Designing an antibody Fv against a DUF2007 domain-containing protein

The target is a DUF2007 domain-containing protein from unclassified Flavobacteriaceae, and the sequence used here may be just one domain of it. The site is mainly one face of a helix, where hydrophobic side chains lie beside polar and acidic ones, together with a neighbouring strand and loops.

Target sequence: MPHNFVLIYRGSLINVMSLSDALSTKGIVPIVKDPQESARLAGFASMTQQQTLWVHKSEEQQALQSLKSLAL

Starting design: VH: EVQLVESGPALVKPTQTLTLTCSFSGFSVSNSDNSISWIRQPPGKALEWLALILSEGNKSYITYSSSLKTRLTISKDTSKSQVVLTMTNMDPVDTATYYCARLASSGETGGLYFDLWGRGTLVTVSS VL: QPVLTQPPSASGTPGQRVTISCSGSSSNIDNYSVSWYQQVPGTAPKLLIYGNNKRPSGVPDRFSGSKSATSASLAISGLQSEDEADYYCAAIFIGRRMYIVFGGGTKLTVL

A model of the two together, with the target as the first chain:
């Protein structure tokens, strides 16, 4: 994960994509990652596959407000 | 046995709108969570992605190839177990076999992939 | 938008091992899983490998996949005449929106 990016949301792919769309209308470009790829490479198997959405720390409060308004 | 079947016209004239339907057959469970993509292949050429509809319960997410998005509309009719693609302003370069495919994910490995493909339907665009 | 580059052709003789590469452009293929599809002429594509290196039920273990930071590879050991087909890699990218990229395909000839 690039330096100064913070986790905003962890959830299903469709919910993460909905949040990404809302952020894009505000000019925020999030990073979406599968957190399980790193754990899998270390020989750890996760019980749950979920996507994660990250934004630059300077965009954190605006992203959190967008997340709240979606009621995910 | 689950199958995807594409249906639509074999011949379309330039400027017309193409409508393709992807039907689920042999499916023993509700179609509410199936995610479907359309992919085409011109004769002798590579696969080209067109559109995707993700479904989860009552939620959906739709995305299109950026170069074709103004011409494409994808929708889902859960009452008929169908996904429909429309493509406007057809041109002879759009002559291709059109496939629908099911998008799947592995719960433990995080990958996305197409685990089931229809047989394809050839659409020829000619005046 | 990322491009997945495959050699247009590959060949081998029965019993040999053949590899087919799938290279990302300057984009981050490292962050995304690669899948592979086999297309016998005149038929629809069929899933061969998912999650970089996993085989679905029914795919022989002589098919294997791997991925590095910038490329993926499909290997076919014990090559058989029925392996003559087109092979495509693909990845699902998640940028501002989801999009899918297929490689250009590789025609495998069994000599």

Binder residues are marked HC (heavy chain) or LC (light chain), and unmarked residues belong to the target. Numbering runs sequentially along each chain rather than following an antibody scheme. All structures and effects on binding here are computed, not measured. Each trial modifies the best design so far, called the reference, and is compared with it.

At the start, HC L54, HC Y61, HC L112, LC I94 and LC M98 cover a hydrophobic patch formed by the target's L13, I14 and M17. Around it, HC E56 hydrogen-bonds to S12, HC K59 to N15 and the backbone of LC R96 to S20, while LC R97 forms a salt bridge with D21.

Trial 1 combines HC L54->R and LC Y32->N. The CDR-H2 leucine rests against L13 and I14, and the CDR-L1 tyrosine has no stable contact. The pair is predicted to underperform the reference by a wide margin. No reliable pose emerges, but a charge placed against the hydrophobic patch is a plausible cause.

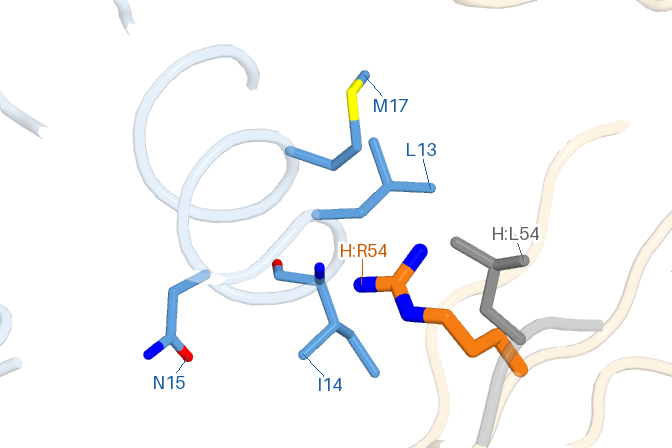
HC L54->R overlaid on the earlier pose near L13, I14, N15 and M17, with the old side chain gray, the new one orange and target residues blue. Throughout, dashed lines are the polar contacts of just the one model drawn; the text follows the consensus of the predictions, so the two can differ.

Trial 2 makes HC K59->F, HC T109->R and HC L112->Y. The lysine bonds to N15, while in CDR-H3 the threonine grazes D34 and the leucine lies against L13. Computed binding is weaker, and the pose is again uncertain. Phenylalanine cannot replace the lysine's hydrogen bond and tyrosine may crowd L13, though the effects cannot be separated.

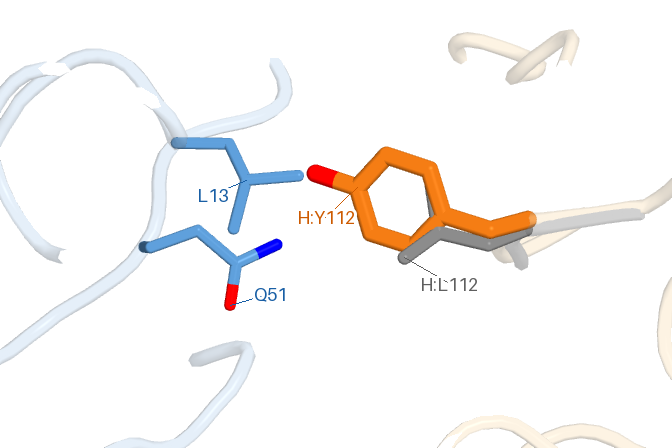
HC L112->Y overlaid on the earlier pose beside L13 and Q51.

Trial 3 pairs HC E108->S with LC R96->G. The CDR-H3 glutamate holds no lasting contact, and the CDR-L3 arginine leans on V29 while its backbone bonds to S20. Taken together, the changes appear to favor predicted binding, and both enter the reference. The glycine keeps the S20 bond, and the serine skims P35, Q36, E37, A39 and M47. The pose shifts, adding hydrogen bonds from HC E56 to Q49 and HC Y61 to D21. Removing long, charged side chains may let the Fv settle more closely.

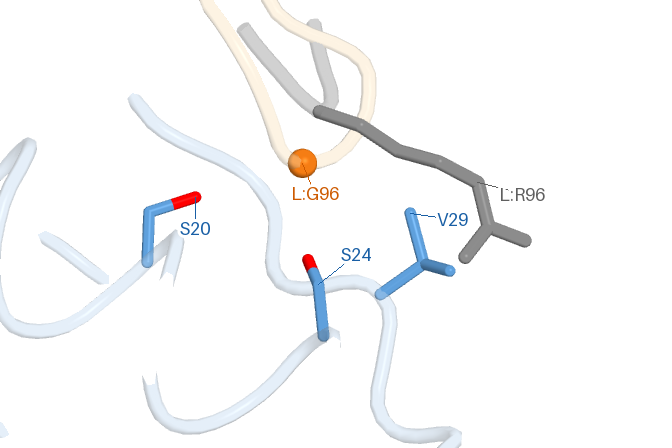
LC R96->G beside S20, S24 and V29.

Trial 4 tries HC L54->F and LC I94->V. The leucine sits on L13 and I14, and the CDR-L3 isoleucine on M17 and V32. The variant is predicted to fall far short of the reference, and it cannot be placed with confidence. Both larger replacements for HC L54 have now accompanied large losses, which suggests a tight space, although the shorter valine could also loosen the packing.

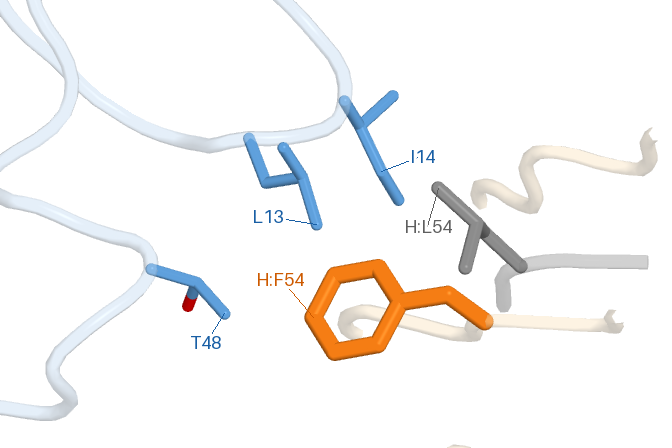
HC L54->F beside L13, I14 and T48.

Trial 5 introduces HC Y61->Q and HC S108->I. The CDR-H2 tyrosine spans I14, M17 and D21 and hydrogen-bonds to the last, whereas the serine makes only glancing contacts. Modelled binding is weaker. In a shifted pose, the glutamine keeps M17 and bonds to S18, the isoleucine meets P35, and HC E56 loses Q49. The new contacts probably do not repay the loss of the broad aromatic ring and its bond.

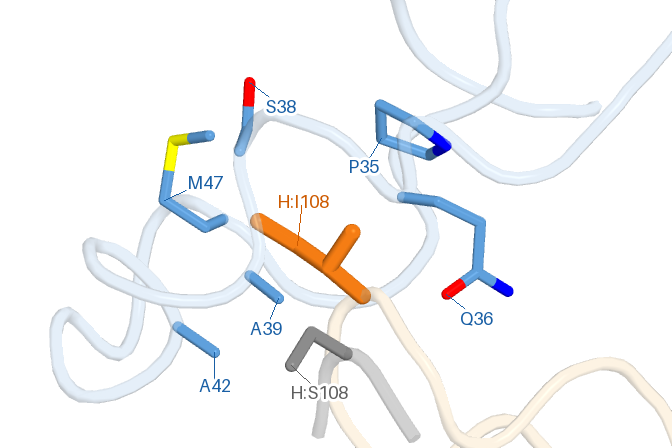
HC S108->I among P35, Q36, A39 and M47.

Trial 6 makes HC S106->Q, HC L112->E and LC G96->A. The CDR-H3 serine has no regular partner, the leucine covers L13, and the glycine bonds to S20. As a set, these appear to disfavor predicted binding. The alanine preserves the backbone bond and the glutamine stays unengaged, but the glutamate only brushes L13 and Q51, and HC Y61 loses its D21 bond as the pose moves. A carboxylate is likely a poor neighbour for L13.

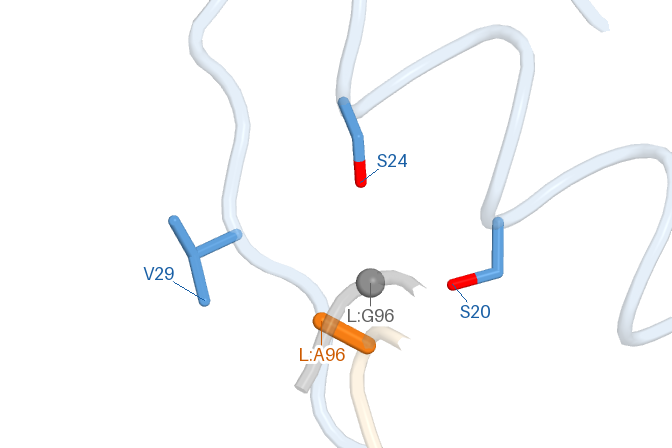
LC G96->A beside S20, S24 and V29.

Trial 7 brings together HC G107->E, LC N31->S and LC I100->V. The CDR-H3 glycine lightly touches M47, the CDR-L1 asparagine grazes K33, and the CDR-L3 isoleucine has no stable contact. The set is predicted to outperform the reference, and all three changes are carried forward. The glutamate lies against T48 and makes a backbone hydrogen bond to Q49, while the serine's backbone pairs with that of G43.

The pose also moves: HC S105 bonds to the backbone of M47, HC G111 pairs backbones with A45, and HC L112 leaves L13 for A45. This hold on the stretch from G43 to Q49 plausibly outweighs the loss of the HC E56 hydrogen bonds, though no single change can be credited.

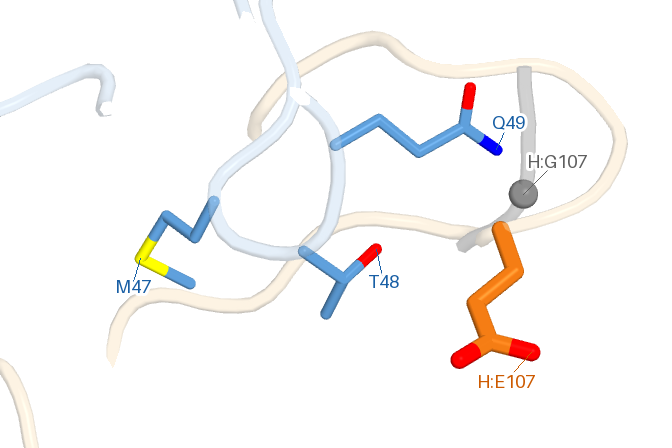
HC G107->E beside M47, T48 and Q49.

Trial 8 combines HC S60->T and HC S106->L. The first serine, in CDR-H2, just reaches I14, and the second has no steady partner. Computed binding is much weaker. Neither new residue gains a contact. The pose shifts, restoring contacts with S12 and L13, but HC L103 and HC S105 lose M47 and HC G111 loses A45. The cost therefore seems indirect, perhaps arising from loop shape.

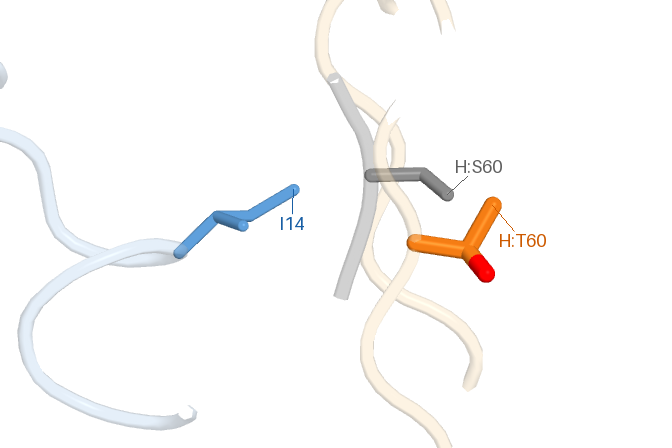
HC S60->T beside I14.

Trial 9 tries HC S60->F and HC G111->F. The serine grazes I14, and the CDR-H3 glycine pairs backbones with A45. Together they appear to disfavor predicted binding strongly. HC F60 still only grazes I14, HC F111 skims D34, P35 and Q36 without the A45 bond, and HC S105 loses M47. Glycine may permit a backbone shape that residues with side chains adopt less easily.

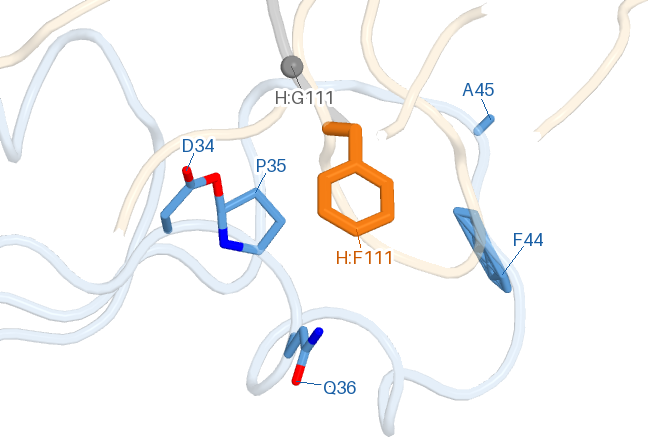
HC G111->F with D34, P35, Q36, F44 and A45.

Trial 10 makes HC G57->N, HC S106->L and LC Y99->V, in CDR-H2, CDR-H3 and CDR-L3 respectively. None of the old residues touches the target consistently. The variant is predicted to trail the reference by a long way. The replacements make no stable contact either, yet the pose shifts and the bonds to M47 and A45 disappear. Contacts at the changed positions do not explain this result.

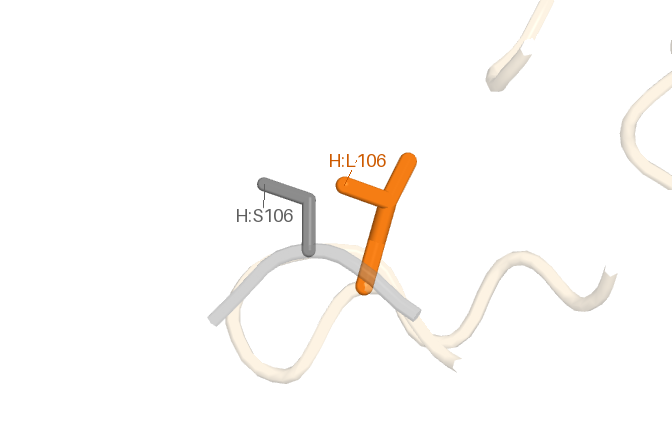
HC S106->L, with no target residue close enough to draw.

Trial 11 pairs HC E56->N with LC N52->L. The glutamate now only brushes S12 and I14, and the CDR-L2 asparagine brushes F44. The calculation gives weaker binding. HC N56 settles on I14, but HC K59 and HC Y61 come off it, HC L103 leaves M47, and LC L52 finds no partner. The local gain may come at the expense of better packing nearby.

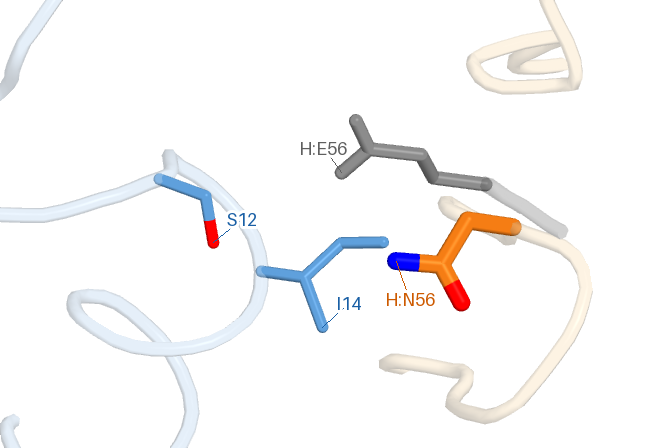
HC E56->N beside S12 and I14.

Trial 12 introduces HC G110->S and LC G96->L. The HC glycine lightly touches F44 and A45, while the LC glycine makes backbone bonds to S20 and D21. As a pair, the changes appear to disfavor predicted binding. The leucine keeps S20 and reaches V29 but lacks the D21 bond, and the serine only grazes D34. The bonds to M47 and A45 also go, suggesting that one or both glycines help the loops fit.

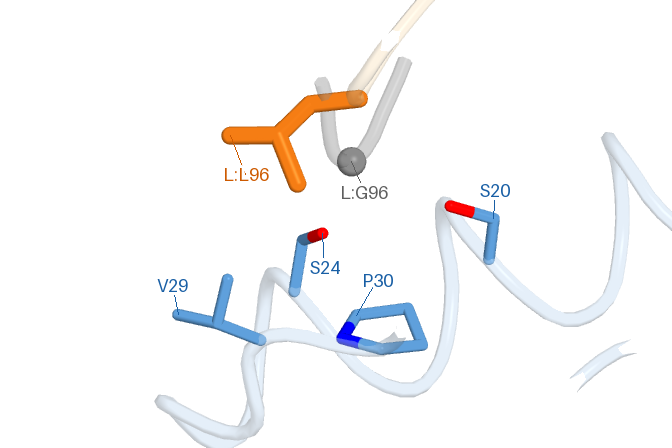
LC G96->L beside S20, S24, V29 and P30.

Trial 13 combines HC N34->V and HC G111->S. The CDR-H1 asparagine has no lasting contact, and the glycine bonds to A45. The prediction puts this variant far below the reference. Neither new residue engages the target, HC S105 loses M47, and HC K59 and HC Y61 slip off I14. Even a small side chain at HC 111 may distort the loop, although the valine could share the blame.

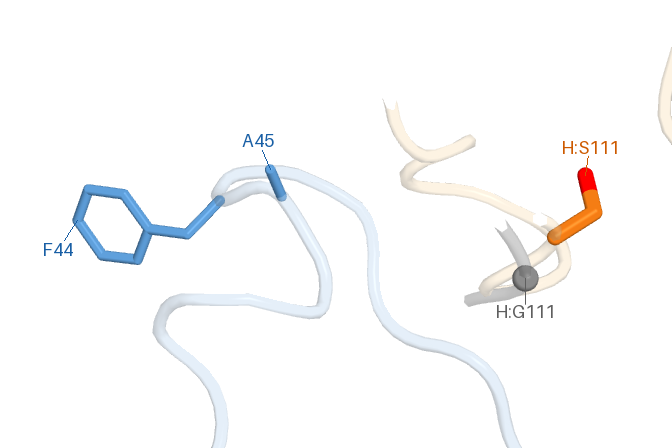
HC G111->S beside F44 and A45.

Trial 14 makes HC E56->Y, HC L103->V and LC Y32->F. The glutamate skims S12 and I14, the CDR-H3 leucine rests on M47, and the tyrosine rests on G43. Modelled binding is much weaker. The valine loses M47 and both new rings make only faint contacts. In the altered pose LC K67 gains a salt bridge to E37, but HC L54 leaves L13 and the M47 and A45 bonds break. The salt bridge is probably too little compensation.

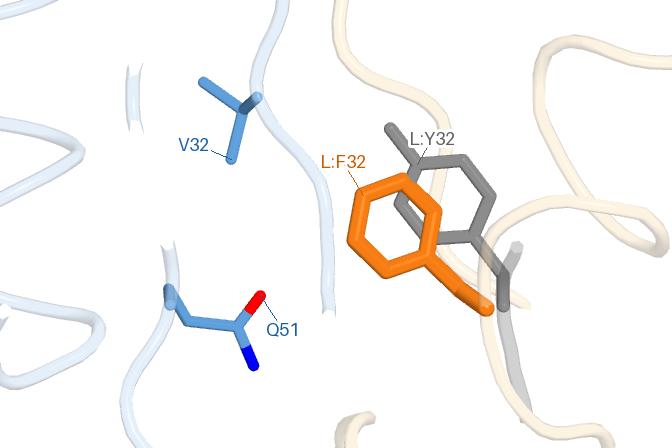
LC Y32->F near V32 and Q51, with the old binder overlaid on the new pose.

Trial 15 tries HC Y61->K and HC T109->N. The tyrosine covers I14, M17 and D21 and bonds to D21, while the threonine grazes E37 and F44. Taken together, these appear strongly unfavorable for predicted binding. The lysine retains I14 and M17 and forms a salt bridge with D21, and the asparagine brushes D34 and Q36. The local contacts look reasonable, so the cost may lie in the shifted pose, where CDR-H3 loses its bonds to M47 and A45.

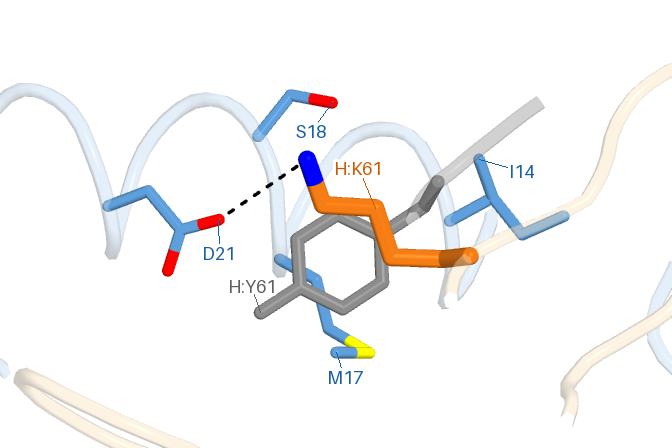
HC Y61->K beside I14, M17, S18 and D21.

Trial 16 pairs HC S106->L with LC S33->G. The HC serine has no stable contact, and the LC serine, in CDR-L1, just reaches F44. Computed binding is tighter, and the variant becomes the reference. The leucine lies against L13 and Q51 and makes a backbone hydrogen bond to Q49, while the glycine has no steady partner. The pose gives up the M47 and A45 bonds, but HC L112 returns to L13, and LC Y32 meets V32 and bonds to Q51. The same leucine finds no contact in trials 8 and 10, so its value seems to depend on context. The LC glycine may allow this pose, or the earlier companion changes may have prevented it.

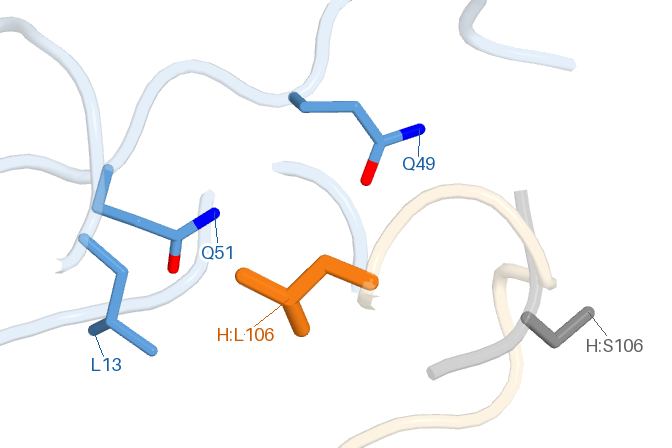
HC S106->L near L13, Q49 and Q51, with the old binder overlaid on the new pose.

The design from trial 16 is the best overall, with a confidently modelled interface and far better predicted binding than the start. It carries HC S106->L, HC G107->E, HC E108->S, LC N31->S, LC S33->G, LC R96->G and LC I100->V.

Final design: VH: EVQLVESGPALVKPTQTLTLTCSFSGFSVSNSDNSISWIRQPPGKALEWLALILSEGNKSYITYSSSLKTRLTISKDTSKSQVVLTMTNMDPVDTATYYCARLASLESTGGLYFDLWGRGTLVTVSS VL: QPVLTQPPSASGTPGQRVTISCSGSSSNIDSYGVSWYQQVPGTAPKLLIYGNNKRPSGVPDRFSGSKSATSASLAISGLQSEDEADYYCAAIFIGGRMYVVFGGGTKLTVL

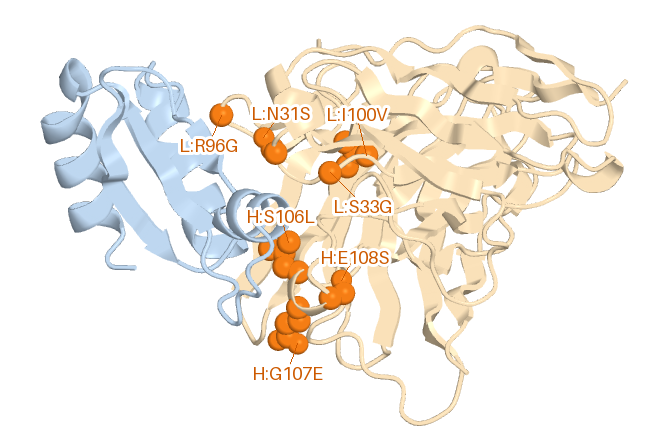
The final complex, with the target pale blue, the binder pale orange and side chains that differ from the start shown as orange spheres.

The predictions favor a binder that covers L13, I14 and M17 with well-fitted hydrophobic side chains: leucines at HC 54, HC 106 and HC 112, isoleucine at LC 94 and methionine at LC 98. Tyrosine suits the borders, where it can both pack and hydrogen-bond, as HC Y61 does with D21 and LC Y32 with Q51. Basic side chains serve the polar rim, with HC K59 at N15 and LC R97 at D21. Backbone bonds from LC G96 to S20, and from HC L106 and HC E107 to Q49, complete the interface.

Because every trial combines changes, advice on single positions is an inference. The predictions lean toward small residues at HC 108, LC 33 and LC 96, and toward keeping the glycines at HC 110 and HC 111. They argue against placing charge on L13, enlarging HC L54 or replacing HC Y61. They also disfavor loosening CDR-H3 from A45 and M47 unless it gains another hold, such as the one on L13, Q49 and Q51.